# Mutations at the interface of a nanobody with ribosomal protein uL22

Target, large ribosomal subunit protein uL22 from unclassified Elusimicrobiota: MEAICKLRYQRYGRRKVGQLLDQIRGKSLFQAEQILANIPMKATELVNDAVRSAGANLSVKLGKKLDLKTVWVTTAYADQGPMKMLRRVQPGPQGRAMPFKRKMCHITVAVSDIKGGAGK

Starting nanobody (VHH): QVQLVESGGALVQPGGSLRLSCAASGRTFSDIEMRWYRQAPGKEREWVAYISSKGGRTLYEDSVKGRFTISRDDARNTVYLQMNSLKPEDTAVYYCAAIEYESSYLDVYWGQGTQVTVSS

Backbone model:
């Protein structure tokens, strides 16, 4: 049985989130929690929320309590979201406008009670 | 043990608004992640919204993002779901869920649900 959590338009760069997702791909939820607990980044909170949400969704589908040591992260990736330029005037000594871009990503995390996934 | 009671479900017209409440008892509310799920007739129960244990982070399923807002009042041990711009496809029984992580287990506690019907 497999469950998915997809979170779109998150205000984090794809690279940072992707690096975190790479470290937990293929791990049990128990291992993933411990790995993420040792990485004190703000993006880690988002990844942890996504993993926990996927686990909760699996528990809903199975109708039972989950042993995190027997549930695995089968899919974990981040896609580049739309990069929307936010025009802001930041006052400097010369008063010039300085546009900047806000990075976004989409996160997909899937978990399964079958190591390697529910797929055949 | 956590006990959850949902309230506030009603019949509303398309474009209308409704606020659901979920009262929790039996544990320290501020330590518990809370989620809203919904189940339409003949469909699986699906995730709608998430709020972190301290209320600092919120996440939404794509179809409700921008229309629904989850919030919490830790002093009253209550989670809210403000639903705006309601559509007929939002018709469902809405459940709040408390997610508990104990050692290496994940468990989900449910309320009885509250019916929301969006019909012209």
């Amino acid at each position: 049985m497999e469950a998915i959590c997809k979170l779109r338009y998150q205000r984090y760069g794809r690279r940072k989130v992707g690096q975190l997702l790479d470290q937990i791909r293929g791990k049990s939820l128990f291992q993933a929690e411990q790995i993420l607990a040792n990485i004190p980044m703000k993006a880690t909170e988002l990844v942890n929320d996504a993993v926990r949400s996927a686990g909760a969704n699996l528990s809903v589908k199975l109708g039972k309590k989950l042993d995190l040591k027997t549930v695995w992260v089968t899919t974990a990736y981040a896609d580049q979201g739309p990069m929307k330029m936010l025009r802001r005037v930041q006052p400097g000594p010369q008063g010039r406008a300085m546009p900047f871009k806000r990075k976004m990503c989409h996160i997909t995390v899937a978990v399964s009670d079958i190591k390697g996934g529910a797929g055949k | 043990q956590v006990q959850l009671v949902e309230s506030g479900g009603a019949l509303v017209q398309p474009g209308g608004s409704l606020r659901l409440s979920c009262a929790a008892s039996g544990r320290t509310f501020s330590d518990i992640e809370m989620r809203w799920y919904r189940q339409a007739p003949g469909k699986e129960r699906e995730w709608v919204a998430y709020i972190s244990s301290k209320g600092g982070r919120t996440l939404y399923e794509d179809s409700v993002k921008g229309r629904f807002t989850i919030s919490r009042d830790d002093a009253r041990n209550t989670v809210y779901l403000q639903m705006n711009s309601l559509k007929p496809e939002d018709t469902a029984v809405y459940y709040c869920a408390a997610i508990e992580y104990e050692s290496s287990y994940l468990d989900v506690y449910w309320g009885q649900g509250t019916q929301v019907t969006v019909s012209s």

The site centred on a target helix running from acidic Glu45 and Asp49, past Arg52, to Ser53, Ala56 and Val60. Target Leu7 and Arg8 lay on one side and the loop containing Lys65 to Leu68 on the other. The binder's CDR2 covered the acidic end, CDR1 the middle and CDR3 the loop, with framework residues alongside. Numbering is sequential along each chain and follows no antibody scheme.

All structures and binding effects described here were computed, and none was measured. Each design was made from, and compared with, the current lead, initially the starting nanobody.

## CDR3 along the target loop

Mutating tyrosine 105 to serine in CDR3 left the modelled interaction about as strong as before. The ring had rested against target Lys65, Leu66 and Asp67, whereas serine reached only Lys65, so the broader contact seemed to contribute little. The mutation was not kept.

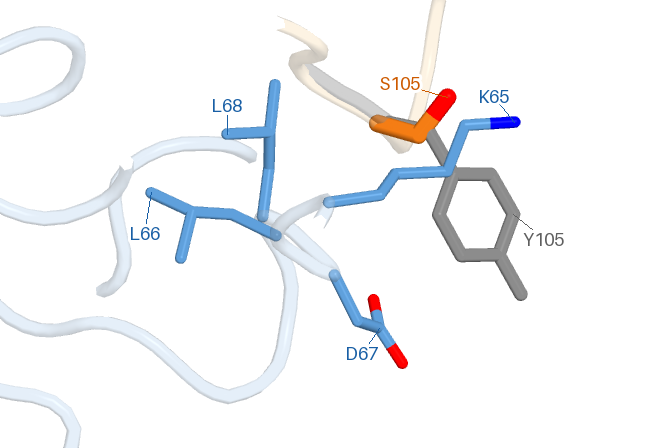
Tyrosine 105 to serine beside target Lys65 to Leu68, with the old side chain in gray, the new one in orange and target residues in blue. These views use one predicted model apiece and draw its polar contacts as dashes; only those that persist from model to model count as bonds in the text.

Tyrosine 105 to glutamate, combined with leucine 106 to valine, was predicted to destabilize the complex. Binder Glu105 and Asp107 formed salt bridges with target Lys65. Val106 kept the backbone hydrogen bond to target Leu66 but lost leucine's contact with Gly55 and Ala56. Its shorter reach may have outweighed the new charge pairing, although neither mutation was tested alone.

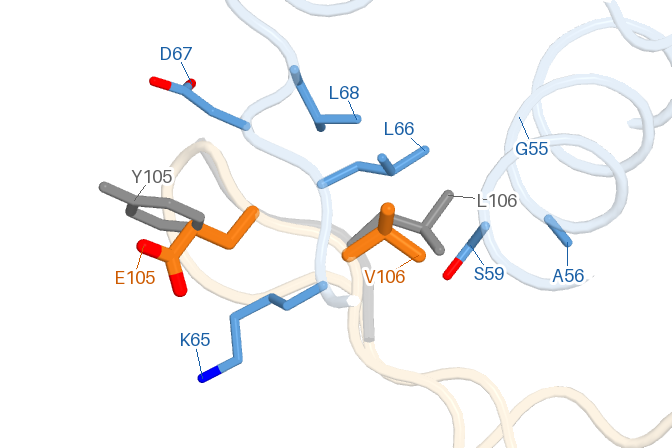
Tyrosine 105 to glutamate and leucine 106 to valine, with target Gly55, Ala56 and Lys65 to Leu68.

## CDR1 and CDR2 along the helix

The design changing arginine 57 to lysine in CDR2 was inferior by the score. Arginine had paired with target Glu45 and Asp49, but lysine bridged only to Glu45, and binder Tyr50 lost its hydrogen bond to Asp49. Positive charge alone apparently could not replace the broad guanidinium group.

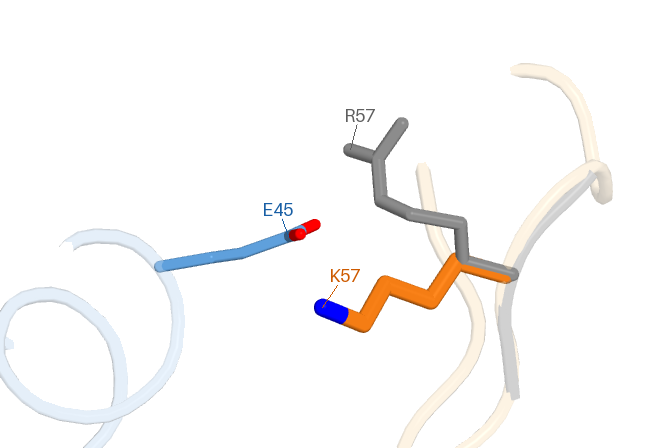
Arginine 57 to lysine near target Glu45, with the old binder laid onto the new pose.

With arginine 57 to aspartate and isoleucine 99 to leucine, the modelled interaction became weaker. Asp57 gave up the salt bridges and placed a negative charge near target Glu45, while Leu99 in CDR3 preserved contact with target Ala56. Repulsion was a plausible cause, though the mutations were not separated.

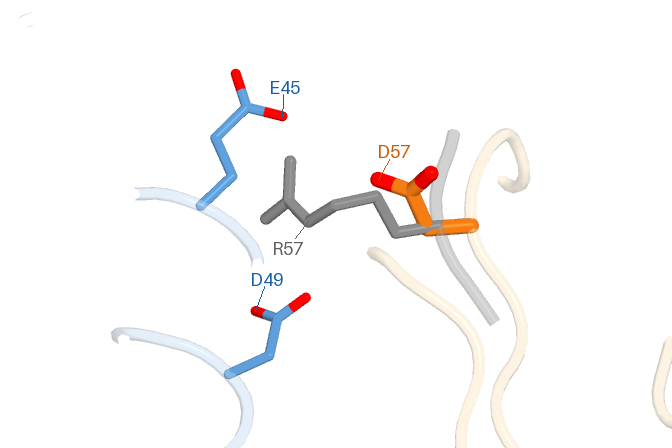
Arginine 57 to aspartate, with target Glu45 and Asp49.

In CDR1, arginine 35 to asparagine was predicted to destabilize the complex. Arginine had hydrogen-bonded to target Ser53 and lain against Ala56. The shorter asparagine made no lasting contact, and binder Arg45 also lost touch with target Val60. A short polar group may have been poorly accommodated here.

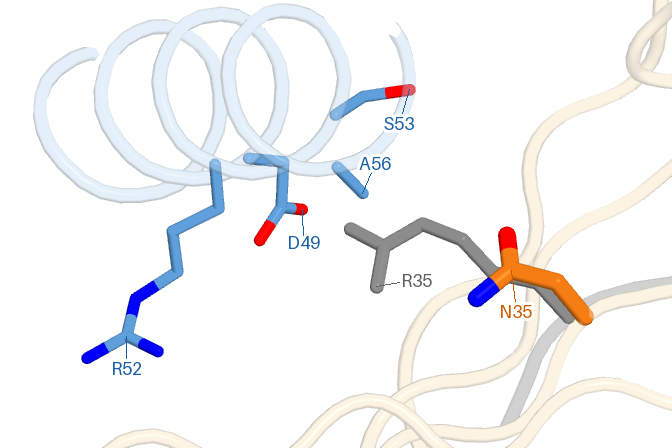
Arginine 35 to asparagine, with target Asp49, Arg52, Ser53 and Ala56.

Leucine 59 to glycine in CDR2 made little difference to the score. Leucine's contacts with target Leu7 and Asp49 disappeared, but binder Tyr50 now met Leu7, perhaps compensating. The starting nanobody remained the current lead.

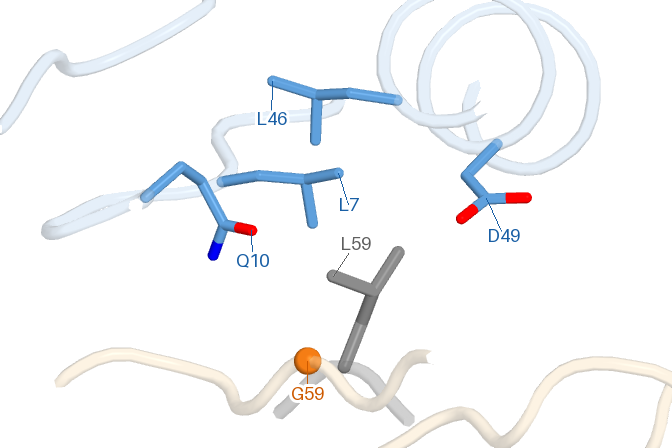
Leucine 59 to glycine, with target Leu7, Gln10, Leu46 and Asp49.

## Where the helix meets the loop

Changing both tyrosine 101 and tyrosine 105 to phenylalanine left predicted stability essentially unchanged. Without its hydroxyl, CDR3 residue 101 lost a hydrogen bond to the backbone of target Arg52, and it still touched that residue but no longer Leu68. Phe105 stayed against target Lys65 and Asp67. Neither hydroxyl appeared essential.

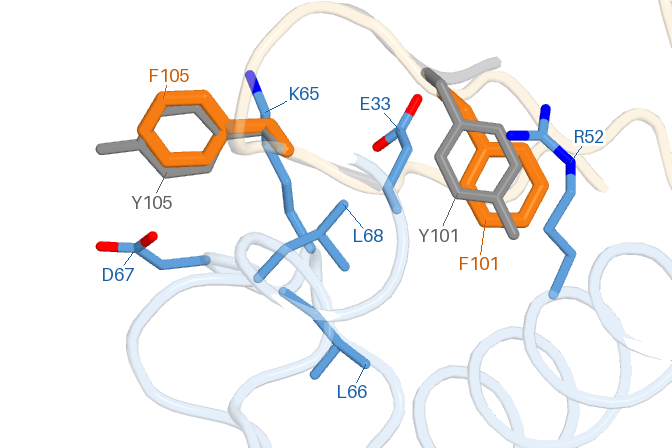
Tyrosines 101 and 105 to phenylalanine, with target Glu33, Arg52 and Lys65 to Leu68.

Tyrosine 105 to phenylalanine alone scored about level with the current lead. The ring kept its contacts with target Lys65 and Asp67 but left Leu66, and binder Tyr101 no longer touched target Leu68. These losses again seemed to cost little.

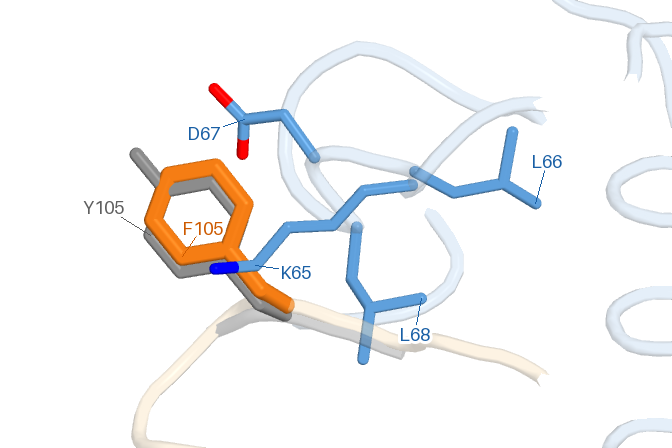
Tyrosine 105 to phenylalanine, with target Lys65 to Leu68.

The design combining arginine 35 to aspartate with leucine 106 to glutamine was far inferior by the score. It could not be placed reliably on the target, so its contacts offered no explanation. Charge reversal facing the helix, loss of a hydrophobic side chain between target Ala56 and Leu68, or both could have been responsible.

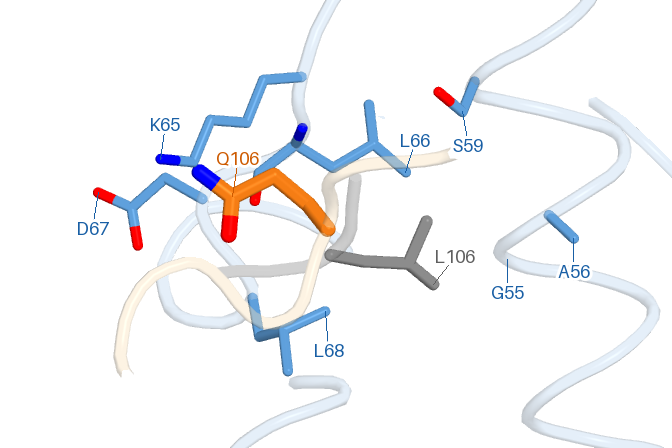
Leucine 106 to glutamine, laid onto the earlier design's pose, with target Gly55, Ala56 and Lys65 to Leu68.

Tyrosine 101 to glutamine was predicted to stabilize the complex, and this design became the current lead. The ring's contacts with target Arg52 and Leu68 gave way to hydrogen bonds with target Glu33 and Arg52. An amide both donates and accepts hydrogen bonds, which may have suited these oppositely charged neighbours. Binder Ser104 also gained a hydrogen bond to target Asp67.

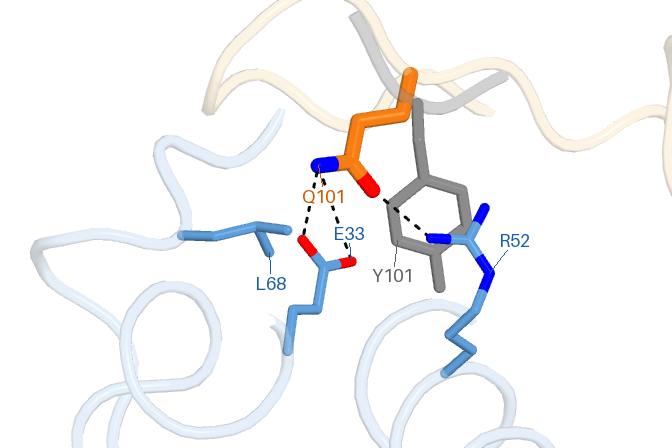
Tyrosine 101 to glutamine, with target Glu33, Arg52 and Leu68.

Aspartate 107 to glutamate in CDR3 had no clear effect on the modelled interaction and was not retained. The longer side chain added a salt bridge to its contact with target Lys65, and binder Glu44 paired with target Lys61. Competition from water may have limited the value of these pairs.

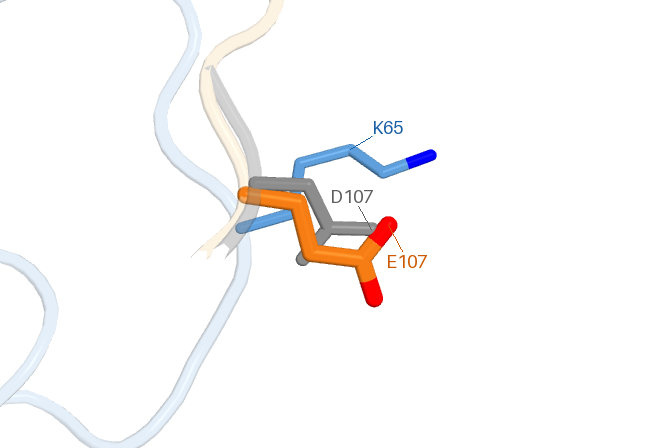
Aspartate 107 to glutamate, with target Lys65.

When CDR1 carried glutamate 33 to glycine and arginine 35 to lysine, the modelled interaction weakened. Lys35 hydrogen-bonded to target Ser53 and Asn57 but lacked arginine's contact with Ala56, while Gly33 gave up the salt bridge to target Arg52. Either loss could have mattered.

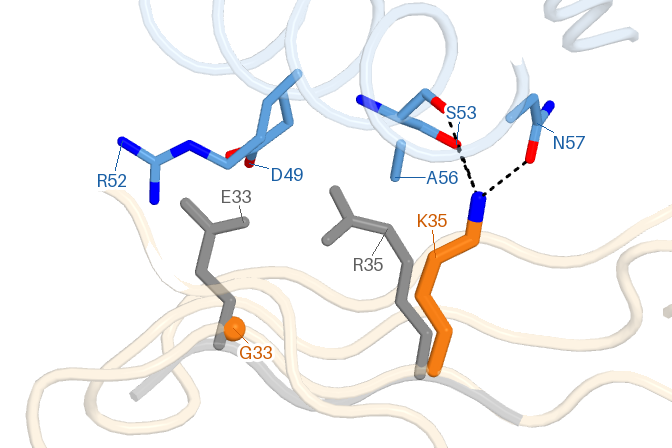
Glutamate 33 to glycine and arginine 35 to lysine, with target Arg52, Ser53, Ala56 and Asn57.

Isoleucine 32 to tyrosine, together with tyrosine 105 to serine, gave a design that was superior by the score. Both mutations joined Gln101 in the current lead. CDR1 residue 32 had no persistent target contact before or after, and Ser105 touched target Lys65 but no longer Asp67. Binder Glu100 gained a backbone hydrogen bond to target Arg52, while Gln101 lost its hydrogen bonds to the target. Because Ser105 had been neutral in the starting nanobody, an indirect effect of Tyr32 was possible, but it was not isolated.

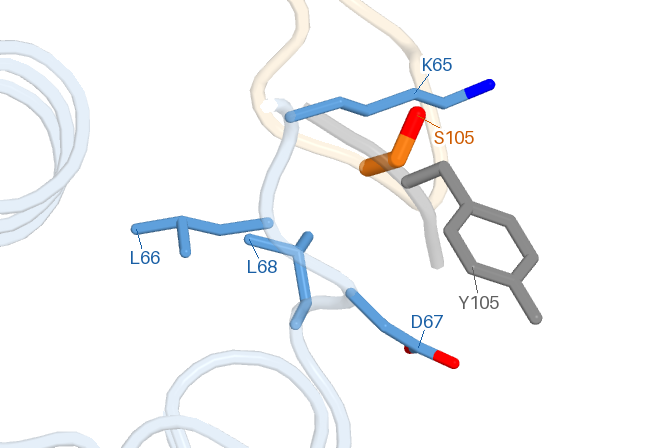
Tyrosine 105 to serine, with target Lys65 to Leu68.

## Contacts around target Leu68 and Asp49

Serine 104 to valine in CDR3 left predicted stability about the same and was not adopted. The backbone hydrogen bond with target Leu68 persisted, and valine added a hydrophobic contact with target Phe30 that brought no evident benefit.

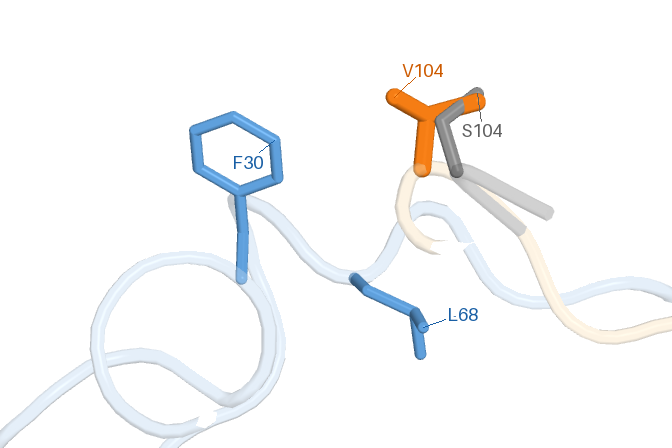
Serine 104 to valine, with target Phe30 and Leu68.

Tyrosine 50 to histidine in CDR2 made the modelled interaction much weaker. Tyrosine had lain against target Asp49 and hydrogen-bonded to it, whereas histidine only grazed it. Binder Glu100 also lost its backbone bond to target Arg52. The shorter side chain probably could not deliver a donor to the carboxylate as the phenol had.

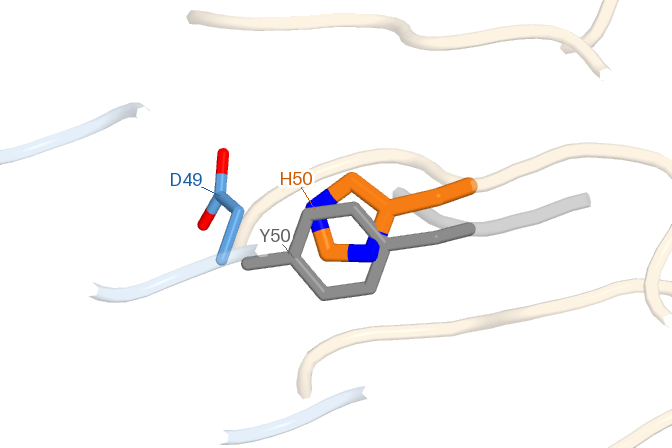
Tyrosine 50 to histidine, with target Asp49.

The mutation of serine 104 to tyrosine was predicted to destabilize the complex. Tyr104 kept the backbone bond with target Leu68 and reached Lys69. Binder Gln101 regained hydrogen bonds to target Glu33 and Arg52, while binder Glu100 lost its own. The bulky ring may have shifted CDR3, but the contacts did not clearly explain the result.

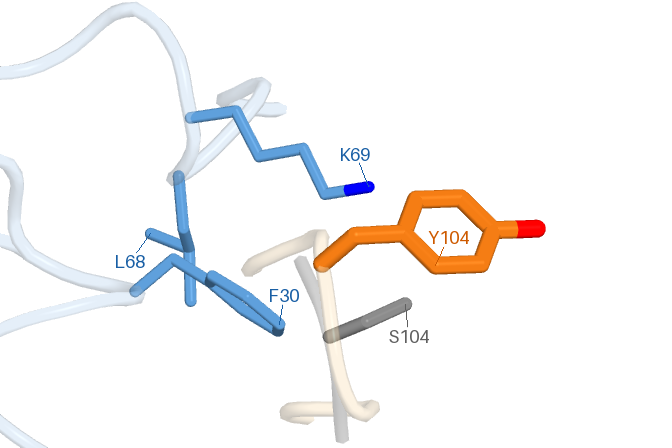
Serine 104 to tyrosine, with target Phe30, Leu68 and Lys69.

## The helix centre and the adjoining loop

The design with arginine 35 to glycine was comparable by the score and was not kept. Contacts with target Ser53 and Ala56 vanished, while binder Gln101 re-engaged target Glu33 and Arg52. Arginine thus seemed dispensable in this background, so the earlier asparagine result might not have reflected its loss alone.

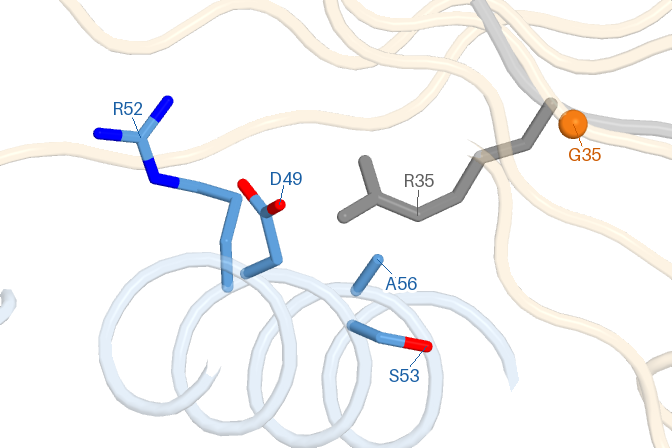
Arginine 35 to glycine, with target Asp49, Arg52, Ser53 and Ala56.

With arginine 35 to tyrosine, the modelled interaction grew stronger, and the design became the current lead. Tyrosine preserved contact with target Ser53 and Ala56 and hydrogen-bonded to the Arg52 backbone in place of Ser53. Binder Trp47 also met target Ser53, and binder Leu106 met target Leu66. A rigid, flat ring may have covered the small helix residues better than flexible, charged arginine.

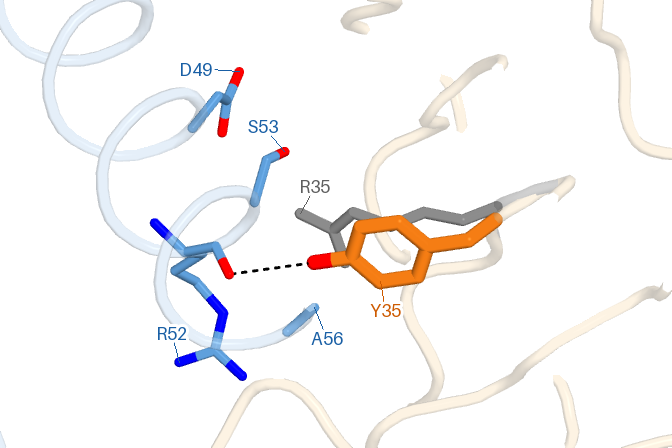
Arginine 35 to tyrosine, with target Asp49, Arg52, Ser53 and Ala56.

Serine 105 to asparagine produced a design that was inferior by the score. Serine had rested against target Lys65, whereas asparagine only brushed Leu66, Asp67 and Leu68. Size alone was an unlikely cause, since aromatic rings had been tolerated here. The amide may instead have lacked a suitable partner.

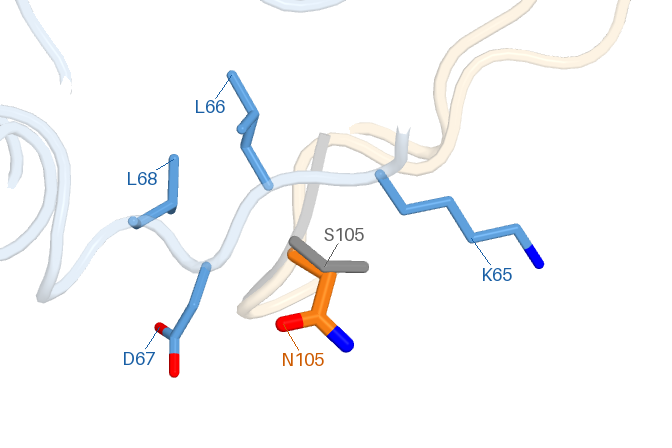
Serine 105 to asparagine, with target Lys65 to Leu68.

## The interface as a whole

The best design carried isoleucine 32 to tyrosine, arginine 35 to tyrosine, tyrosine 101 to glutamine and tyrosine 105 to serine. It was far superior to the starting nanobody by the score, and its interface was predicted with confidence.

Final nanobody: QVQLVESGGALVQPGGSLRLSCAASGRTFSDYEMYWYRQAPGKEREWVAYISSKGGRTLYEDSVKGRFTISRDDARNTVYLQMNSLKPEDTAVYYCAAIEQESSSLDVYWGQGTQVTVSS

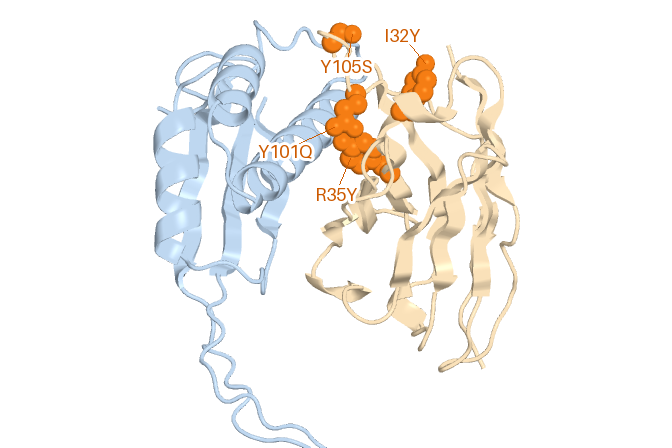
The whole final complex, with the target in pale blue, the binder in pale orange and side chains that differ from the start as orange spheres.

At the acidic end of the target helix, the predictions favored long hydrogen-bond donors: binder Tyr50 against Asp49, and binder Arg57 spanning Glu45 and Asp49. Over target Ser53 and Ala56, they favored tyrosine at binder position 35. Every lead also paired binder Glu33 with target Arg52 and placed hydrophobic Leu106 between helix and loop, although these residues were mutated only alongside others.

The target loop was held through the backbones of binder residues 104 and 106. Serine or valine sufficed at 104, and serine served about as well as an aromatic ring at 105. Glutamine was favored over tyrosine at 101, though its hydrogen bonds did not persist in the final design, and the contribution of binder Tyr32 remained unresolved.

The predictions argued against histidine at binder position 50, lysine and probably an acid at 57, asparagine at 35 or 105, and tyrosine at 104. Added salt bridges to target Lys65 brought no predicted gain.